Shaping a nanobody against a bacterial acyl-CoA-binding protein

The surface covered by this nanobody was a largely helical face of the acyl-CoA-binding protein from Solimonas sp. K1W22B-7, where leucines and a methionine lay among histidines and charged side chains. Every structure here, and every gain, loss or tie, was computed rather than measured.

Target sequence: MRTPPLFLLALMSDLKQIFEAAMSRLRLTGSRSAITQEQALRLHALHLQALHGDAASQRMTFADLDERSRHEAWIRLRGMSRDDAMRRYIAEVEDIFALQRRA

Starting nanobody: QVQLQESGGGLVAAGGSLRLSCAASGNTLSIYAYGWYRQAPGKERELVASIADGRPPNYADSVKGRFTISRDNAKNTVYLAMASLKPEDTAVYYCAATSFWFGPGFRPGELDYQYWGQGTQVTVSS

Predicted starting complex, target first:
């Protein structure tokens, strides 16, 4: 392996910095990855949980069903700490790229 | 690890023009989208314009036809050209950016932006 897994770097470095690196990695290589809609919803929810914590419980007007699905995925993470959301985001990105290497 | 710095704000008479700049530094190659937001006293922050890779610019209805967002990738700078300014355009204008990419068709909402500038004041007088 030419690059250490991102979760190992999190044990040795600033968690927020590793989280941002995972996000950048996904952005820069995202056109080549086979991200499913469900993976994208999980990653988006983890991103919001990491940045803001728990979703507000107030009902919001949504522009479409996709926006509602994204908000509902975030609500399901209520109670998860920001650090745990970062760790789970990093692990999800690593799993995505590990599958791509095996495929 | 992206820093954003706005400039170009100031006082301008109604009907006038201003051009805001947002200089980005750090890991700018990873940025998917930039947005300009504004917040007037006593109001919630609102989207003014946004630009993302491979997509046409997006504008708030209140500024369509008067404002133009553009970017210069060589200078890592995003611009907001504002014309036909009105007193209701008075606000602090913030530049925002995100590396988050949700896939084709994704448009970031305000909560998706991870990097924010400190803001620049625009005041439009009668």

Numbering runs sequentially along each chain, not by an antibody scheme, and residues are the binder's unless assigned to the target. At the start, CDR1 and CDR2 lay around target Ser24 and Arg27, while CDR3 spread across target His44, His47 and their surroundings.

The first design carried p.Phe100Tyr/p.Phe102Tyr/p.Pro104Glu in CDR3. Phe100 had rested on target Leu43, His44 and His47, and Phe102 on target Ala40, Leu41, His44 and Arg70; Pro104 had no lasting partner. The result was likely a better binder than the start and was carried forward. Tyr100 lay against target Met23, His47 and Leu51. Tyr102 settled among target Leu26, Leu43, His44, His47 and Tyr89, hydrogen bonding to the last two. Glu104 stayed free, and hydrogen bonds to target Glu20 and Ser24 disappeared. Tyrosine plausibly suited this partly polar pocket, but no replacement was tested alone.

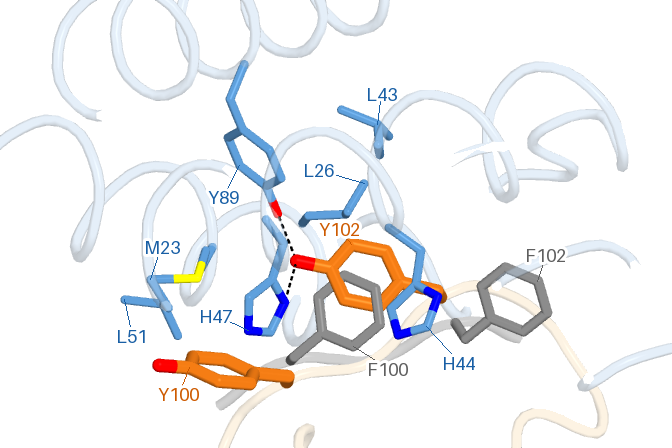
p.Phe102Tyr and p.Phe100Tyr near target Met23, His47 and Tyr89, with old side chains gray, new ones orange and target residues blue. The close-ups each come from a single predicted structure, whose polar contacts are dashed; the text goes by what most predictions agree on, which may be fewer bonds.

Next, p.Leu29Glu changed a CDR1 leucine with no stable target contact. After this replacement, the binder was predicted to show a large gain in affinity, and it became the best design so far. Glu29 found no partner either, although Tyr102 gained a backbone hydrogen bond with target Arg70. The contacts did not explain so large a gain.

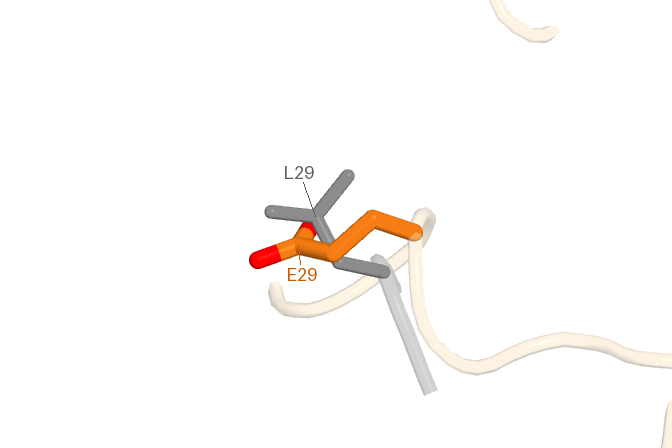
p.Leu29Glu, with no target residue near enough to draw.

Before p.Ile31Asp/p.Gly103Trp/p.Arg107Lys, Ile31 in CDR1 grazed target Arg27; in CDR3, Gly103 grazed target Ala40 and Arg107 formed a salt bridge with target Asp64. This design was flagged as probably much looser than the best so far. Asp31 met target Arg27, Trp103 covered target Ala40 and His44, and Lys107 lacked the bridge. The binder moved, and Tyr102 lost several pocket contacts. Crowding by tryptophan or the missing bridge may have been responsible.

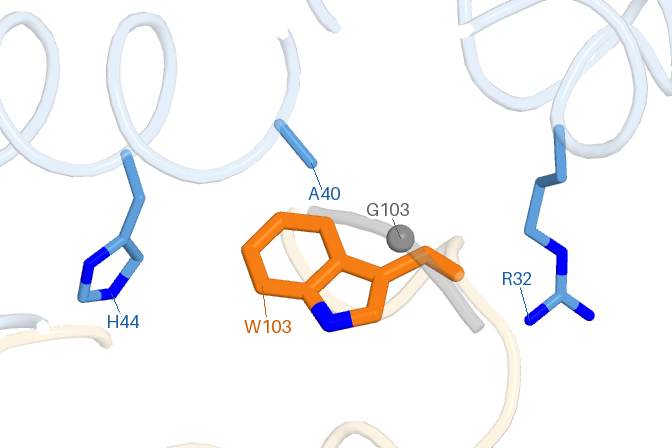
p.Gly103Trp beside target Arg32, Ala40 and His44.

The replacement p.Asp112Leu removed a CDR3 carboxylate that lay against target His44 and hydrogen bonded to it. It likely made a far poorer binder. No reliable binding arrangement emerged, so new contacts were unknown. Leucine's side chain cannot hydrogen bond, which suggested that the polar link mattered.

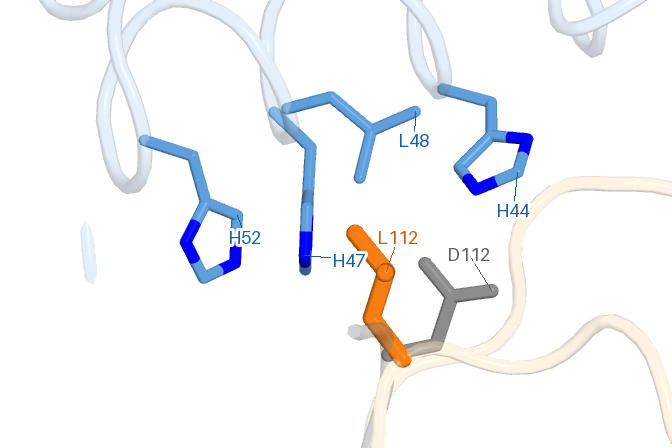
p.Asp112Leu overlaid on the earlier pose, near target His44, His47 and Leu48.

In p.Ser99Asp/p.Tyr102Arg/p.Asp112Val, the CDR3 serine that brushed target Arg27 changed along with the pocket tyrosine and the aspartate bonded to target His44. Afterward, the binder was expected to show a large loss in affinity. It could not be placed with confidence. Putting a charge in place of the ring while removing the carboxylate may have undone both anchors.

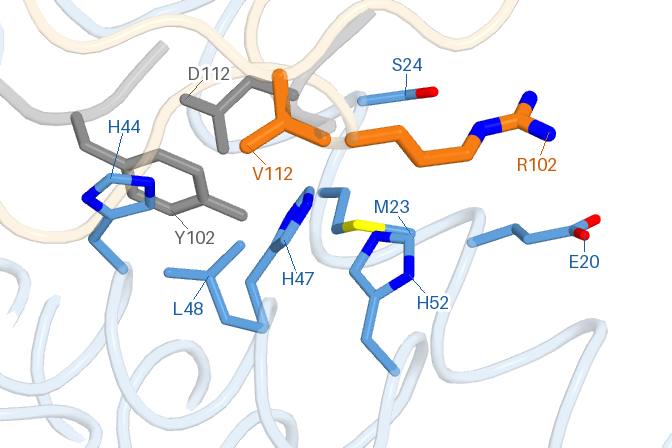
p.Tyr102Arg and p.Asp112Val overlaid on the earlier pose, with target Met23, His44 and His47.

Trp101 in CDR3 leaned on target Ile35, a loop residue, before p.Trp101Tyr. The prediction flagged much looser binding. Tyr101 only skimmed target Leu26 and Gly30, and Tyr102 lost its backbone bond with target Arg70. The smaller ring apparently could not reproduce tryptophan's broad nonpolar contact.

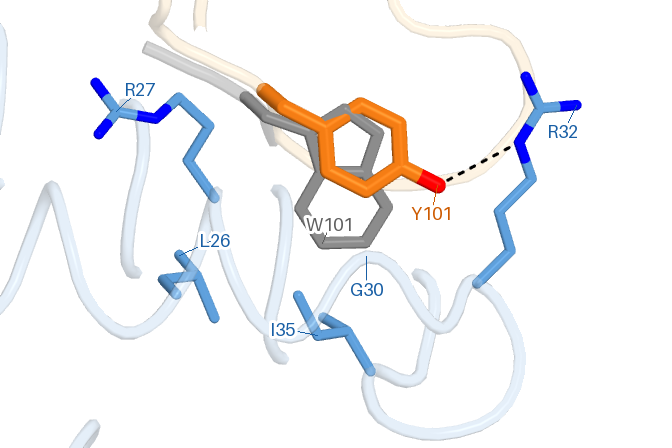
p.Trp101Tyr near target Leu26, Gly30 and Ile35.

The reversion p.Tyr100Phe took the hydroxyl off a ring touching target Met23 and His47. This was likely a far poorer binder than the best design so far. Phe100 kept both partners, but the binder shifted, separating Trp101 from target Ile35 and Tyr102 from target His47. Renewed bonds to target Glu20 and Ser24 seemingly could not offset the disturbance to these neighbors.

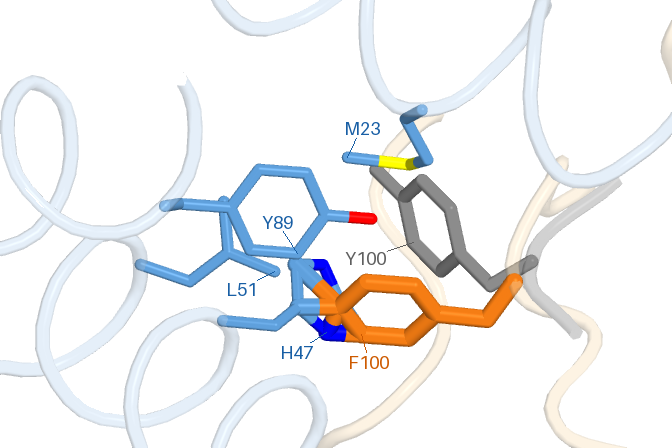
p.Tyr100Phe among target Met23, His47 and Leu51.

With p.Tyr100Ala/p.Tyr102Phe/p.Gly109Ser, the same ring on target Met23 and His47 was replaced, together with the pocket tyrosine and a CDR3 glycine lacking steady contacts. The binder was then predicted to show rough parity with the best design so far, which was retained. In an altered pose, Ala100 touched target His47, Phe102 met target Leu43, His44 and His47 without hydrogen bonds, and Ser109 remained free. Gln1 and Ser30 regained bonds to target Glu20 and Ser24, perhaps balancing the losses.

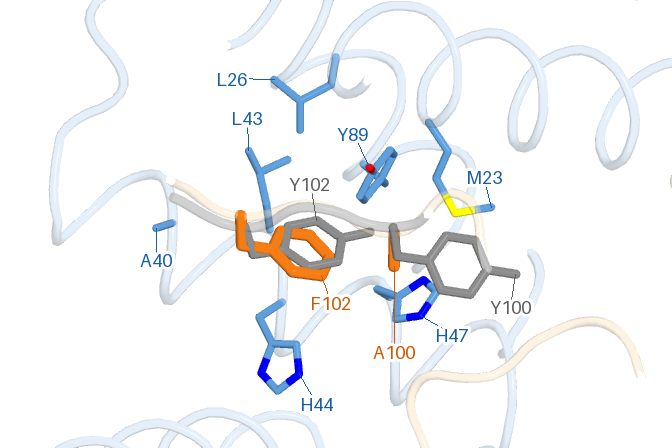
p.Tyr102Phe and p.Tyr100Ala near target Leu43, His44, His47 and Tyr89.

The replacement p.Asp112Asn turned the carboxylate bonded to target His44 into an amide. It was flagged as probably far looser. Asn112 merely brushed target His44, His47, Leu48 and Leu51, and the shifted binder lost Trp101's contact with target Ile35. Since asparagine is close to aspartate in size, charge or hydrogen bonding pattern probably made the difference.

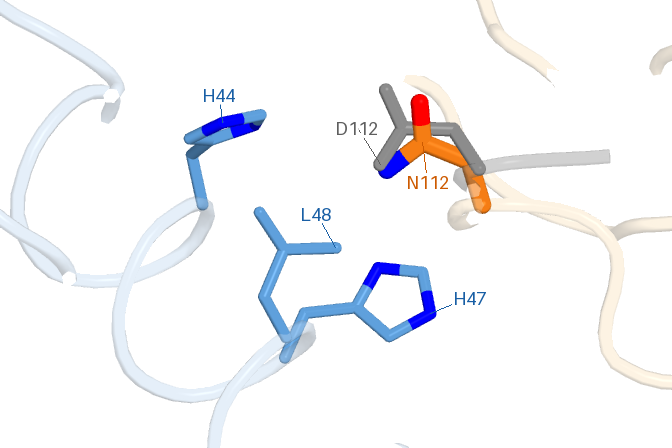
p.Asp112Asn beside target His44, His47 and Leu48.

Then p.Tyr100Leu put a branched side chain where the ring had met target Met23 and His47. The binder was likely much poorer for it. Leu100 kept only target His47, while Tyr102 left that histidine and touched target Ala40. As with phenylalanine, the cost seemed to lie in unseating Tyr102.

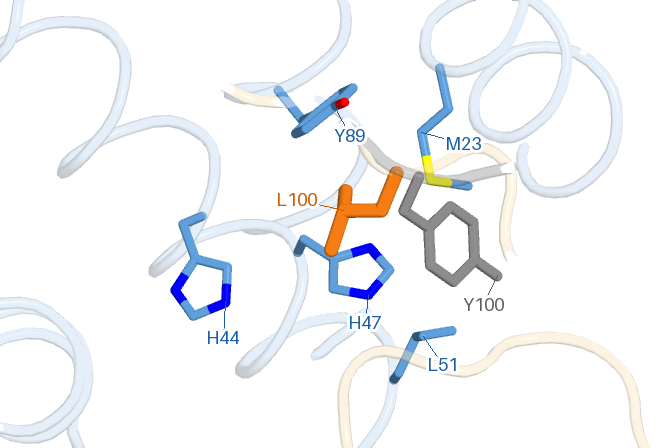
p.Tyr100Leu near target Met23, His44 and His47.

Before p.Ser30Glu/p.Tyr100Met/p.Arg107Lys, Ser30 in CDR1 skimmed target Arg27, Tyr100 rested on target Met23 and His47, and Arg107 paired with target Asp64. After these replacements, the binder was expected to lose affinity. Glu30 bonded to target Ser24 and touched target Leu28, but Met100 held only target His47, Lys107 formed no bridge, and Trp101 left target Ile35. Any of these losses could have contributed.

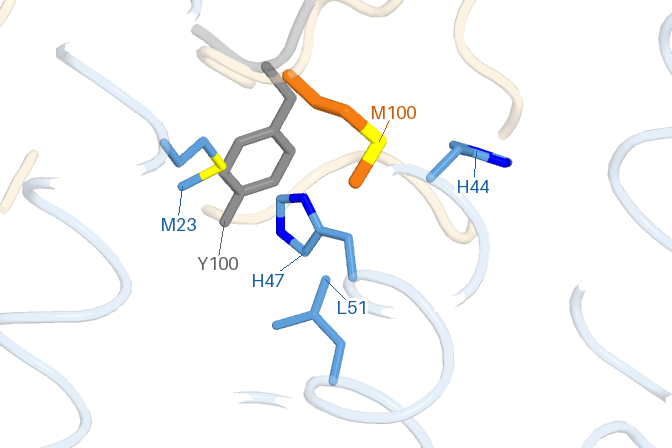
p.Tyr100Met with target Met23, His47 and Leu51.

The design p.Ser99Ile/p.Tyr102His/p.Leu111Phe altered the serine near target Arg27, the pocket tyrosine, and a CDR3 leucine lying on target His52 and Trp74. It was flagged as probably much looser. In a changed pose, Ile99 reached target Glu20 and Met23, His102 touched only target Ala40 and His44, and Phe111 kept target His52 but lost target Trp74. New contacts apparently could not make up for a poorly filled pocket and lost packing.

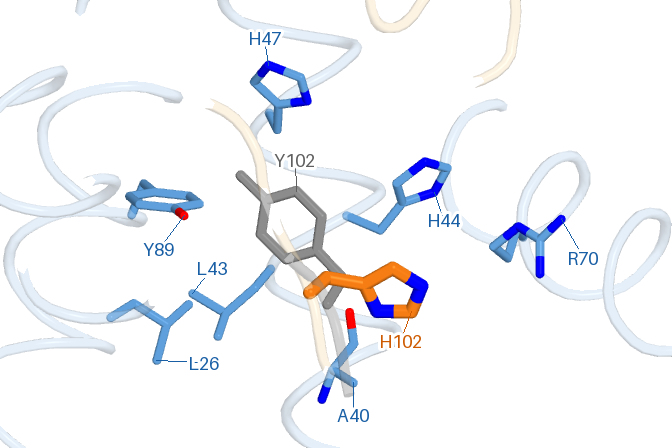
p.Tyr102His among target Ala40, His44, His47 and Tyr89.

On its own, p.Leu111Gly removed the side chain against target His52 and Trp74. This likely gave a far poorer binder. The backbone hydrogen bond with target His52 survived, but the packing vanished, suggesting that leucine's nonpolar bulk was important.

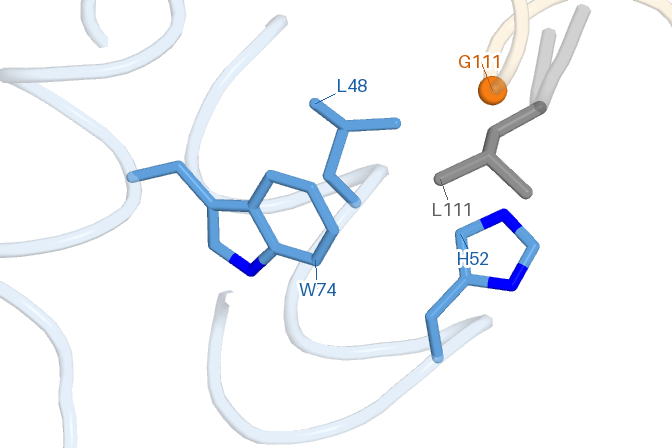
p.Leu111Gly near target Leu48, His52 and Trp74.

The replacement p.Tyr100Gly removed the side chain against target Met23 and His47. After it, the binder was predicted to gain affinity, and it became the best design so far. Gly100 hardly met those residues, but the binder resettled, with Gln1 bonding to target Glu20, and Asn27 and Ser30 to target Ser24. Tyr102 gave up its bond with target Arg70 and Asp112 its packing on target His44. Unlike phenylalanine or leucine, glycine left Tyr102 bonded to target His47, so its small size or flexibility may have let CDR1 and CDR3 engage together.

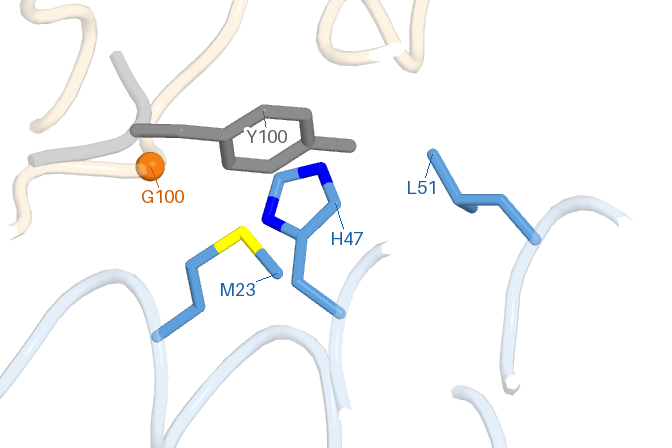
p.Tyr100Gly beside target Met23, His47 and Leu51.

On this background came p.Tyr32Glu/p.Gly100Tyr/p.Asp112Glu. Tyr32 in CDR1 had rested on target Arg27, Gly100 had grazed target Met23 and His47, and Asp112 had bonded to target His44 and His47. The design was flagged as probably far looser. Glu32 and Glu112 formed salt bridges with target Arg32 and Arg70, respectively, and Tyr100 regained its packing, but the binder moved and lost its bonds to target Glu20 and Ser24. The added charge pairs may have come at the expense of overall fit.

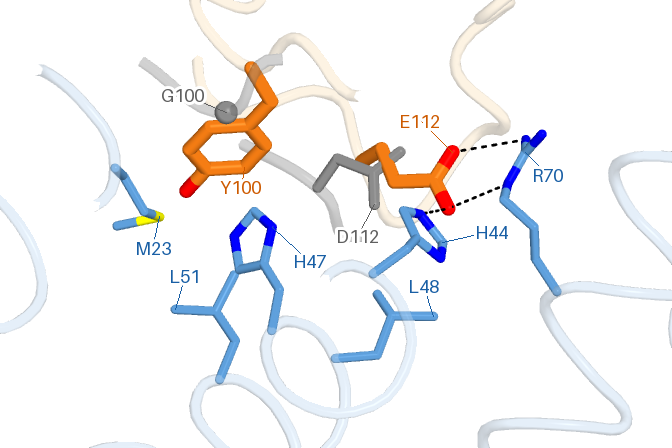
p.Asp112Glu and p.Gly100Tyr with target Met23, His44, His47 and Arg70.

In p.Tyr102Gln/p.Leu111Val/p.Asp112Ser, the pocket tyrosine, the leucine on target His52 and Trp74, and the aspartate at target His44 all became smaller. The result was likely a much poorer binder than the best design so far. No dependable pose was found, plausibly because several anchors were weakened at once.

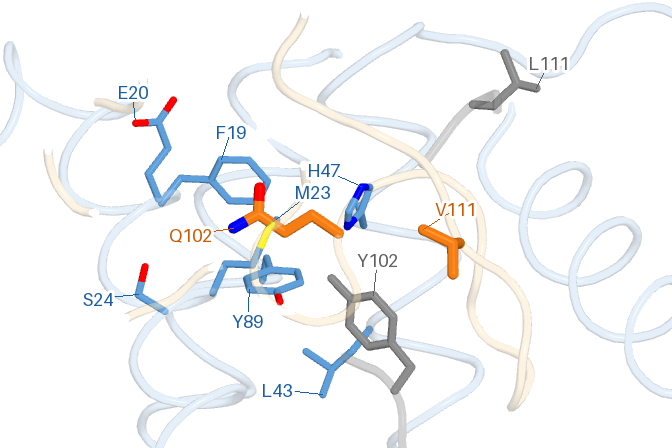
p.Tyr102Gln and p.Leu111Val overlaid on the earlier pose, with target Met23, Leu43, His47 and Tyr89.

The best design overall carried p.Leu29Glu/p.Phe100Gly/p.Phe102Tyr/p.Pro104Glu. It was predicted to bind far better than the start, with a confidently modelled interface.

Final nanobody: QVQLQESGGGLVAAGGSLRLSCAASGNTESIYAYGWYRQAPGKERELVASIADGRPPNYADSVKGRFTISRDNAKNTVYLAMASLKPEDTAVYYCAATSGWYGEGFRPGELDYQYWGQGTQVTVSS

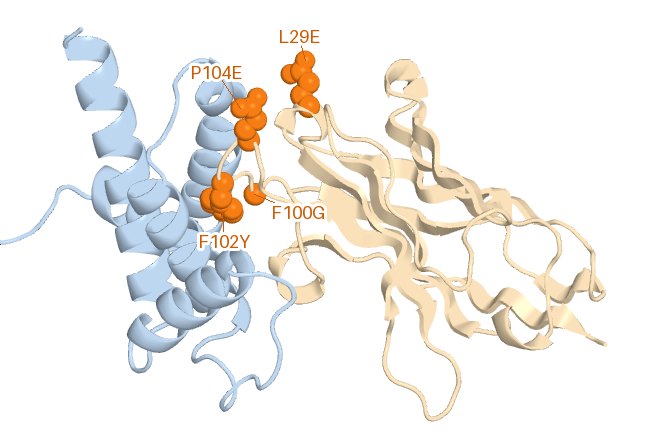
The final complex, with the target pale blue, the binder pale orange and side chains differing from the start as orange spheres.

The predictions favored an interface carried by CDR3: tyrosine at 102 bonding to target His47 and Tyr89, tryptophan at 101 reaching target Ile35, leucine at 111 against target His52 and Trp74, and aspartate at 112 bonding to target His44. They preferred glycine at 100, with CDR1 engaged at target Ser24, and glutamate at 29, for unclear reasons. They argued against phenylalanine or leucine at 100, shrinking 101 or 111, neutralizing 112, and adding contacts at the price of displacing Tyr102.